Mutations in a nanobody against a DinB-like domain-containing protein

The target is the DinB-like domain-containing protein from *Spirosoma rhododendri*, and the binder is a nanobody; residues are numbered sequentially along each chain.

Target sequence: MDPLRHPIGTWQPQESYTLADIKQLVDQIRTLPDVYALVLADATPNDLQKQYRPGSWTVRQLIHHVADIHMLHFMRLKNALVNPGTPGILVDMDGWAALNEAQNAPVTDSLTMLKGIHQRIAFLAGSLQPEDLAVSYYHPIRQRDLTIPQALSMTVWHGEHHLAHIRLAMQSA

Starting nanobody sequence: EVQLVESGGGLVQAGGSLRLSCVASGITLKNAILAWYRQPPGNERDWVATILGNRLFYADSVKGRFTVSRDNAKNTLYLQMNSLEPEDTATYYCWDFTGRIWGQGTLVTVSS

Computed backbone of the complex, before any changes:
């Protein structure tokens, strides 16, 4: 139990989702990039170097990470719909965050990327049919299958999780 | 001295309600990022809820039954607990993420 690592708790997927649940997830996905943009709108260069705990990623690394991982989430969703049951793509998140690009690139680049990716995810999810709700892919790191709605809930949670980290970092001295 | 002090715990029958308070002294809660945790007897502290600006997050086990709020004029964080169950029996703590401080806790016992 480390409050700073999981400020909003861990991801807790439902066993099943209704179409109304999906609509709510889609609405959250559509709006989340605008919340990120608002939180970062007045961030100074010094703010972007802040961490939410000693040794954590910086604010800059966090936004690049969110954009990267949500791009990956989008690709996993598409691949699951076309080739169900295959393992999700894996990346070396710590290795990516250590790249010069992740440490120094403008946050506006990833804010733009995140907006586009979330619009694409929202469109895809909004067009799902009832039979698509049981489609799944295997998540090798979590060692479980994720249905399409569970994967959407993971995107929402992951976005809120790191938004909380950014807010914590921005409030540090 | 900086402190968070919880109160409002007690014995309540299943199905009942309680409101917990967490009063800050030495710090201002207005812009703080705050959470409630609970520690069931003989177990580790479990996350209950977080308030982060105007965003609210709840553990699945309490969604729909518990509500977090903040009164900036009184420098107080609240946890309204409704439809209490025996599994909610725990010492409840408030946590300030920014100051990295815990309150001392208030015991809630829910009898069947």

The structures and binding outcomes described here were all computed, the outcomes being estimated from predicted interfaces, and nothing has been measured.

1. The first mutant combined F57V and R100K in the starting nanobody. F57, in CDR2, lay against the target's I8 and E160. R100, in CDR3, touched L4 and used its side chain to hydrogen-bond the backbone of Y52. The pair was predicted to be strongly deleterious, so the starting sequence remained the best design so far. The model could not place the mutant reliably on the target, which leaves its new contacts unknown. V57 lacks the aromatic ring of phenylalanine, while K100 keeps the positive charge of arginine, so the loss at position 57 may matter more, but this mutant cannot separate the two.

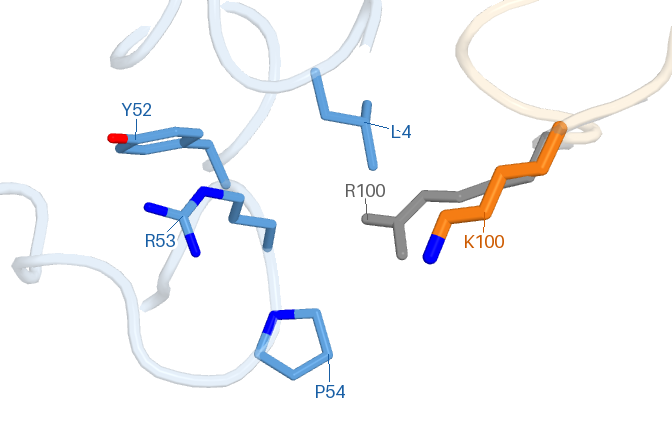
Close-up of R100K, with the old side chain in gray, the new one in orange and target residues L4, Y52, R53 and P54 in blue. These views use one predicted model apiece and draw its polar contacts as dashes; the text goes by what most predictions agree on, which may be fewer bonds.

2. The next mutant carried F97Y alone. F97 sits in CDR3, where it touched P3, L4, P7 and L168 of the target, a largely greasy set of neighbors. Predicted binding was far weaker than for the best design so far, and the mutation was not kept. Again the model gave no dependable placement. Tyrosine differs from phenylalanine only by a hydroxyl group, so the likely problem is a polar group brought into hydrophobic surroundings.

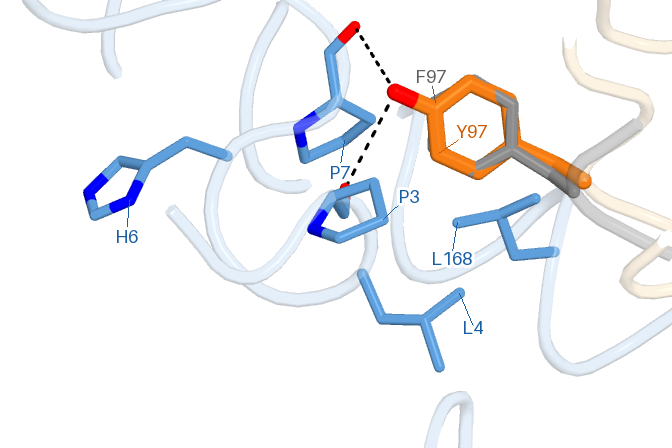
Close-up of F97Y with target residues P3, L4, H6, P7 and L168.

3. F57A returned to the CDR2 position that contacts I8 and E160, this time with no other change. The mutant ranked far lower than the best design so far, which stayed as it was. No trustworthy binding pose came out of the model, so the contacts of A57 cannot be described. Alanine keeps almost nothing of the phenylalanine side chain, and the result suggests that the ring at position 57 does real work in the predicted interface. Its loss could also account for much of the first mutant's poor rank.

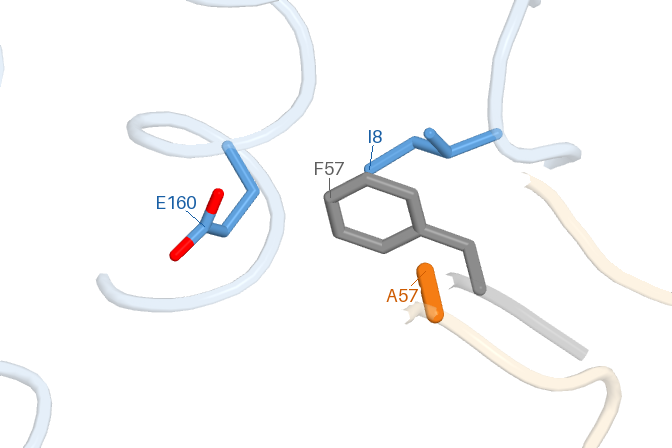
Close-up of F57A with target residues I8 and E160.

4. F97P placed a smaller, non-aromatic but still hydrophobic residue at the CDR3 position that had touched P3, L4, P7 and L168. Predicted affinity was lower, though the drop was not as large as for F97Y, and F97 was retained. Here the model did give a pose: P97 kept only L168 among the four contacts. Elsewhere, the binder's R55 gained contact with E160, while I33 lost Q171 and both Y37 and R45 lost M1. The probable reason is that proline is too small to cover the greasy patch that phenylalanine fills.

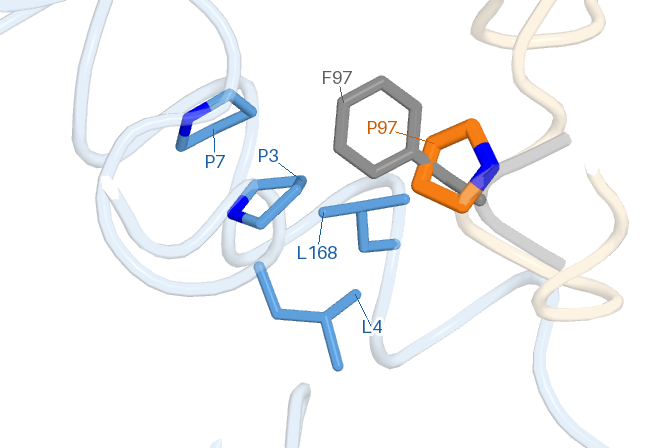
Close-up of F97P with target residues P3, L4, P7 and L168.

5. W95V changed another CDR3 aromatic, one whose contact was with P3 of the target. The mutation was predicted to be highly deleterious, and W95 stayed in the best design so far. The mutant's own placement was too uncertain to read contacts from. Valine is much smaller than tryptophan and has no ring, so it probably offers far less surface to the proline.

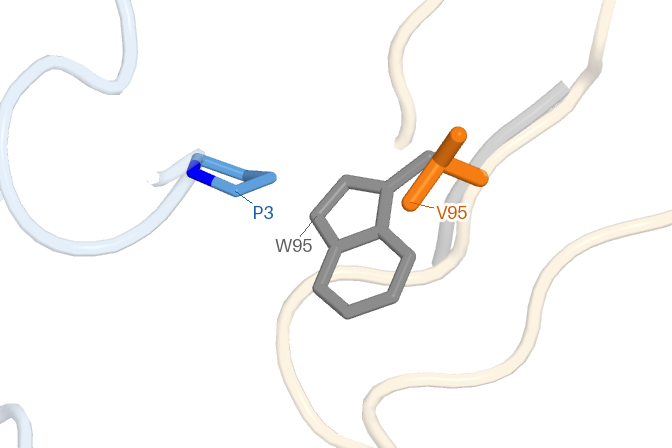
Close-up of W95V, laid onto the earlier design's pose, with target residue P3.

6. L52I and F57V were made together, both in CDR2. L52 touched A164 and R167, and F57 touched I8 and E160. Predicted binding was greatly reduced, and neither mutation was carried forward. The model did not settle on a reliable pose. Leucine to isoleucine is a change of shape rather than of size or polarity, whereas valine at 57 again removes the ring, so position 57 is the more likely source of the trouble. The effect of L52I by itself remains unknown.

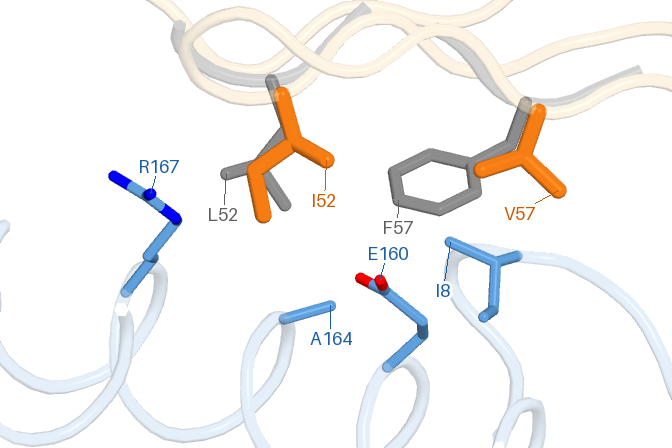
Close-up of L52I and F57V with target residues I8, E160, A164 and R167.

7. F57H kept a ring at position 57 but made it polar. The phenylalanine it replaced had rested against I8 and E160. This mutant ranked higher than the starting nanobody and became the best design so far, so H57 was carried forward. H57 held on to both I8 and E160, although R45 and W102 of the binder each lost contact with M1. A polar aromatic side chain may suit a spot shared by a greasy isoleucine and an acidic glutamate, which would also fit the poor showing of alanine there.

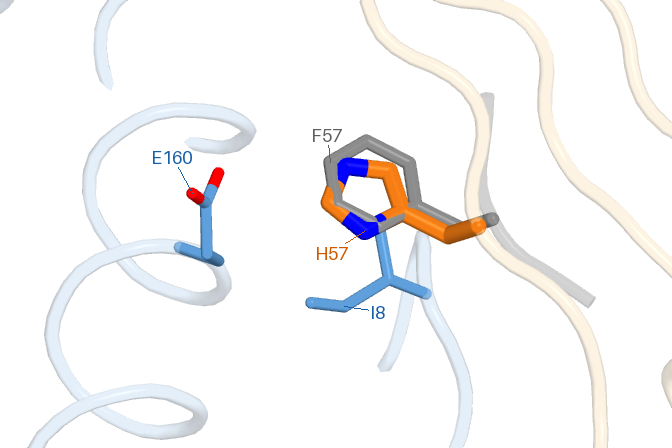
Close-up of F57H with target residues I8 and E160.

8. R55A, built on the design with H57, removed a charged CDR2 side chain. R55 had formed a salt bridge with the target's E160 and touched L163. The outcome was a large predicted loss of binding, and R55 was kept. A55 made no lasting contact with the target; the one gain, F97 touching L4, did not compensate. Alanine has neither the charge to pair with E160 nor the length to reach far, which is the simplest explanation.

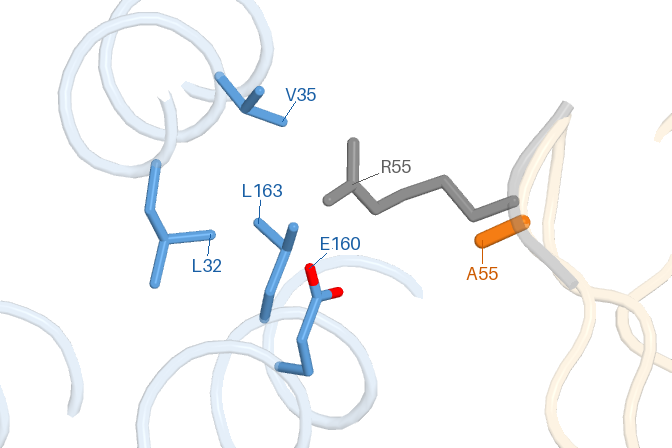
Close-up of R55A with target residues L32, V35, E160 and L163.

9. A32N in CDR1 and T98N in CDR3 were introduced together. A32 had no steady contact with the target, while T98 hydrogen-bonded Q171. Predicted binding improved, and both mutations joined H57 in the best design so far. N98 preserved the hydrogen bond to Q171, and N32, like A32, touched nothing consistently. Elsewhere, F97 gained L4 and the R100 side chain gained a hydrogen bond to the backbone of Y52, while I33 lost Q171. Asparagine is clearly compatible with Q171, both being polar, but the contacts do not show which mutation brought the benefit.

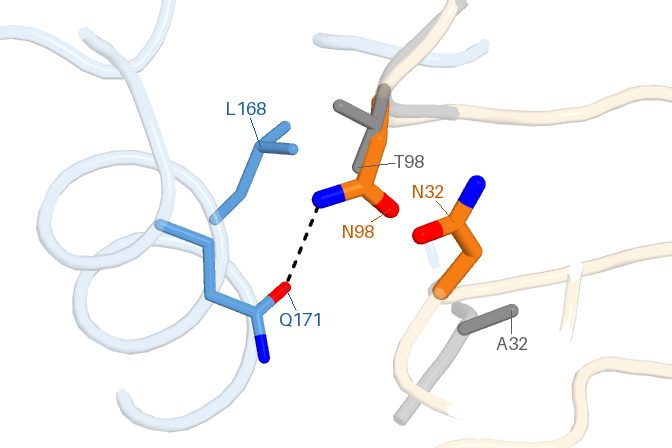
Close-up of T98N and A32N with target residues L168 and Q171.

10. R55K and F97W were tested as a pair. R55 paired with E160 and touched L163, and F97 covered P3, L4, P7 and L168. The double mutant was predicted to be far worse than the best design so far, which was left unchanged. Its pose was not dependable. Lysine retains the positive charge, while tryptophan is bulkier than phenylalanine and may not fit the same space, but the two effects cannot be told apart here.

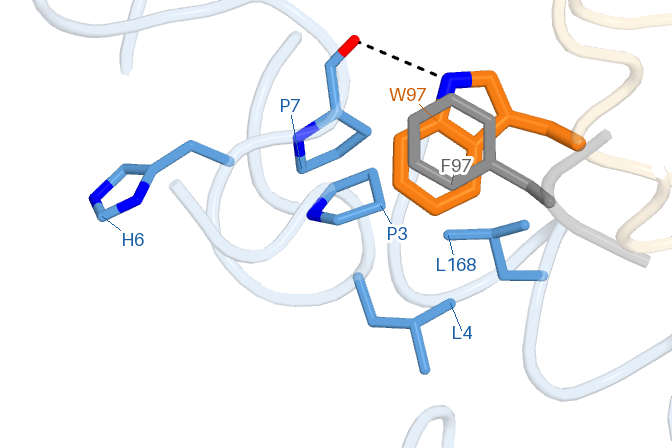
Close-up of F97W with target residues P3, L4, H6, P7 and L168.

11. R100Q replaced the CDR3 arginine that touched L4 and hydrogen-bonded the backbone of Y52 through its side chain. Predicted affinity was essentially unchanged, and the best design so far kept R100. Q100 lost the hydrogen bond and retained only a marginal contact with L4. That so much contact could go at so little cost suggests that this arginine contributes little to the predicted binding.

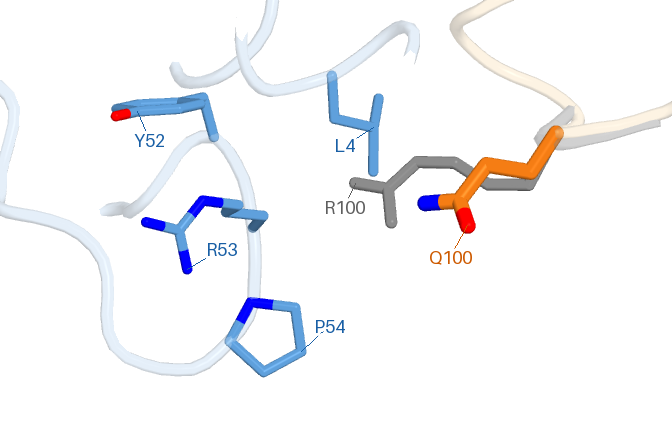
Close-up of R100Q with target residues L4, Y52, R53 and P54.

12. G53D in CDR2 and G99A in CDR3 were added together at two positions where glycine had made no steady contact with the target. The mutant was predicted to be beneficial, and D53 and A99 were both carried forward in the new best design so far. D53 formed a salt bridge with the target's R167, whereas A99 still touched nothing. The backbone of N31 also gained a hydrogen bond to R167, and I33 gained contact with A164. The attraction between an acidic side chain and a basic one is the likeliest source of the gain, though G53D was not tested by itself.

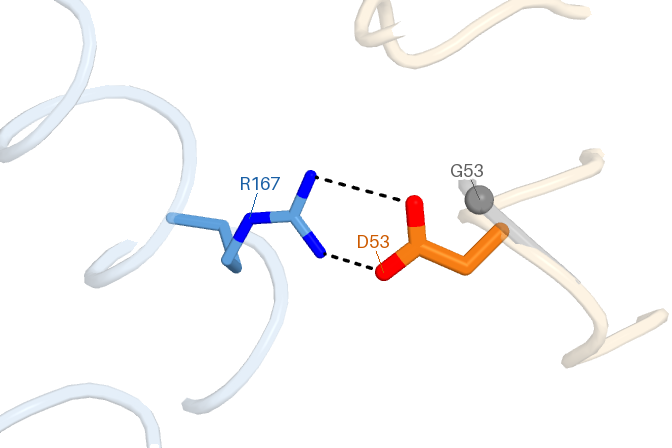
Close-up of G53D with target residue R167.

13. T50L and R55F each swapped a polar CDR2 side chain for a hydrophobic one. T50 hydrogen-bonded the backbone of P7 through its side chain and touched P7 and I8. R55 formed its salt bridge with E160 and lay against V35 and L163. The mutant ranked far below the best design so far, and neither mutation was kept. The model could not position it with confidence. Leucine cannot make the hydrogen bond and phenylalanine cannot pair with the glutamate, so both may have hurt; the R55A result makes the loss at 55 a strong suspect.

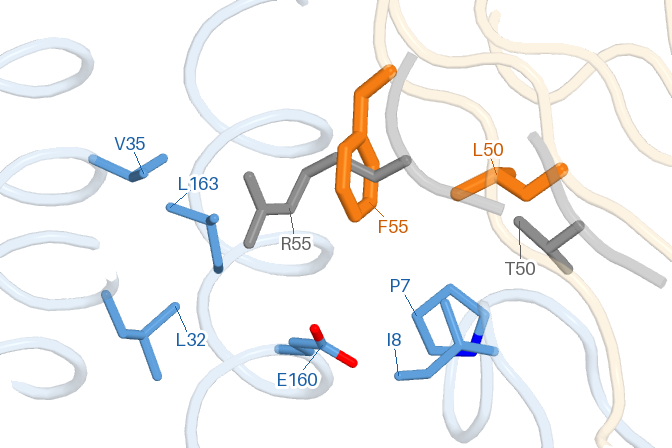
Close-up of R55F and T50L with target residues P7, I8, L32, V35, E160 and L163.

14. I33V in CDR1 and F97L in CDR3 both trimmed hydrophobic side chains. I33 had touched A164 and L168, and F97 had touched P3, L4, P7 and L168. Predicted binding was much weaker, and the best design so far stood. V33 kept L168 but lost A164; L97 kept L4, P7 and L168 but lost P3. Both positions remained greasy, so the probable cost was in size and, at 97, in the aromatic ring, with no way to divide the blame.

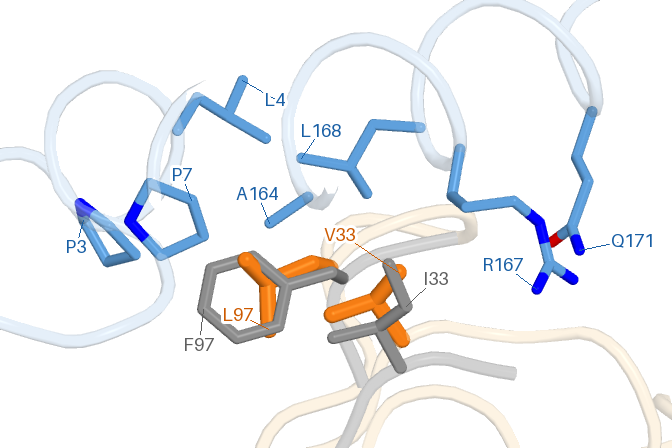
Close-up of F97L and I33V with target residues P3, L4, P7, A164, R167, L168 and Q171.

15. I33H put a polar ring where isoleucine had touched A164 and L168. The mutation was predicted to be deleterious, by a clear but not extreme margin, and I33 was retained. H33 touched R167, L168 and Q171 and gained a hydrogen bond to Q171, but it lost A164. Around it, the N31 backbone lost its hydrogen bond to R167, Y37 lost M1 and L52 lost R167. The new hydrogen bond apparently did not repay the loss of a hydrophobic side chain and of these neighboring contacts.

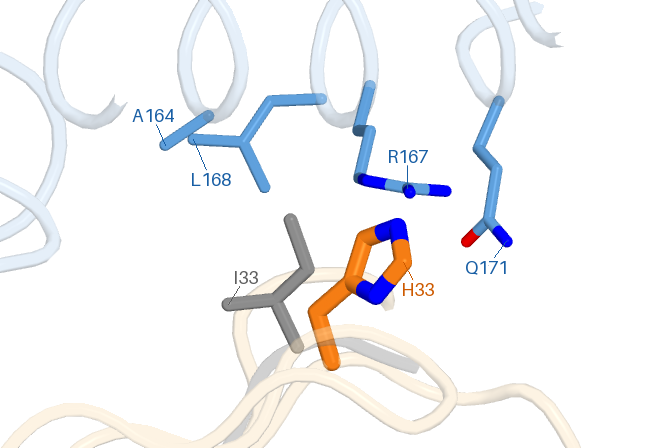
Close-up of I33H with target residues A164, R167, L168 and Q171.

16. H57V and W95L were combined. H57 touched I8 and E160, and W95 touched P3. The pair was predicted to be strongly deleterious, and neither was adopted. V57 kept only a faint contact with I8 and lost E160, while L95 still touched P3. R55 gained contact with E160 and the Y58 backbone gained a hydrogen bond to Q12, but the N31 backbone lost its hydrogen bond to Q171, Y37 lost M1 and L52 lost R167. Both mutations removed a ring, which probably explains the result, though their shares cannot be separated.

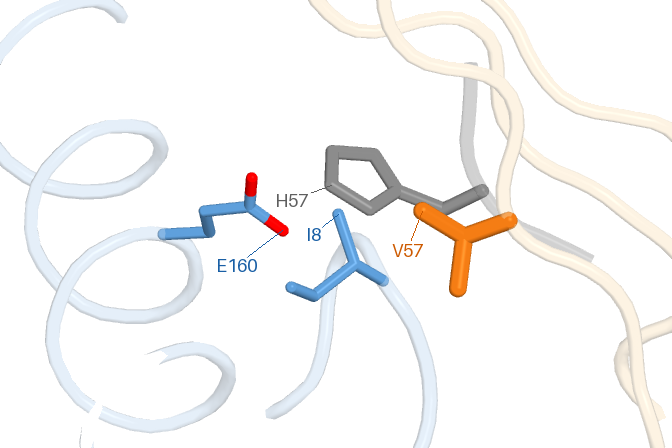
Close-up of H57V with target residues I8 and E160.

The best design overall was the one reached with G53D and G99A. It carries five mutations relative to the start, A32N, G53D, F57H, T98N and G99A, and its predicted binding is far stronger.

Final nanobody sequence: EVQLVESGGGLVQAGGSLRLSCVASGITLKNNILAWYRQPPGNERDWVATILDNRLHYADSVKGRFTVSRDNAKNTLYLQMNSLEPEDTATYYCWDFNARIWGQGTLVTVSS

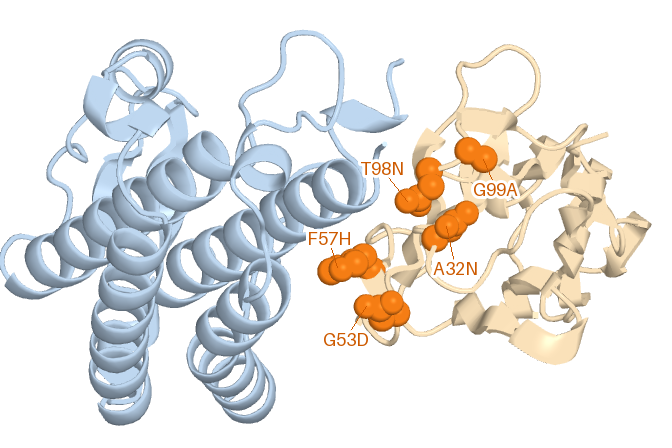
The whole final complex, with the target in pale blue, the binder in pale orange and the side chains that differ from the start as orange spheres.

What this target wants from a binder, as far as the predictions go, is a greasy, aromatic center flanked by well-placed charges. At position 97, they favor phenylalanine against P3, L4, P7 and L168: tyrosine and proline each ranked lower alone, and tryptophan and leucine did so only in pairs. At 95, they favor tryptophan against P3, since valine alone was costly. Position 57 calls for a ring, preferably histidine, beside I8 and E160; small aliphatic residues there are best avoided.

Charge matters on both sides of CDR2. R55 should stay to pair with the target's E160, since alanine was very costly; lysine and phenylalanine failed only alongside other mutations. An acidic residue at 53 is favored opposite R167, with the caution that G53D arrived together with G99A. Position 33 favors isoleucine over histidine near A164 and L168, while valine there remains unresolved. T50, which bonds the backbone of P7, and L52, near A164 and R167, are sensible to keep, but neither was tested alone. A polar residue at 98 suits Q171, and both threonine and asparagine made that bond. Position 100 looks the most tolerant, since glutamine did as well as arginine.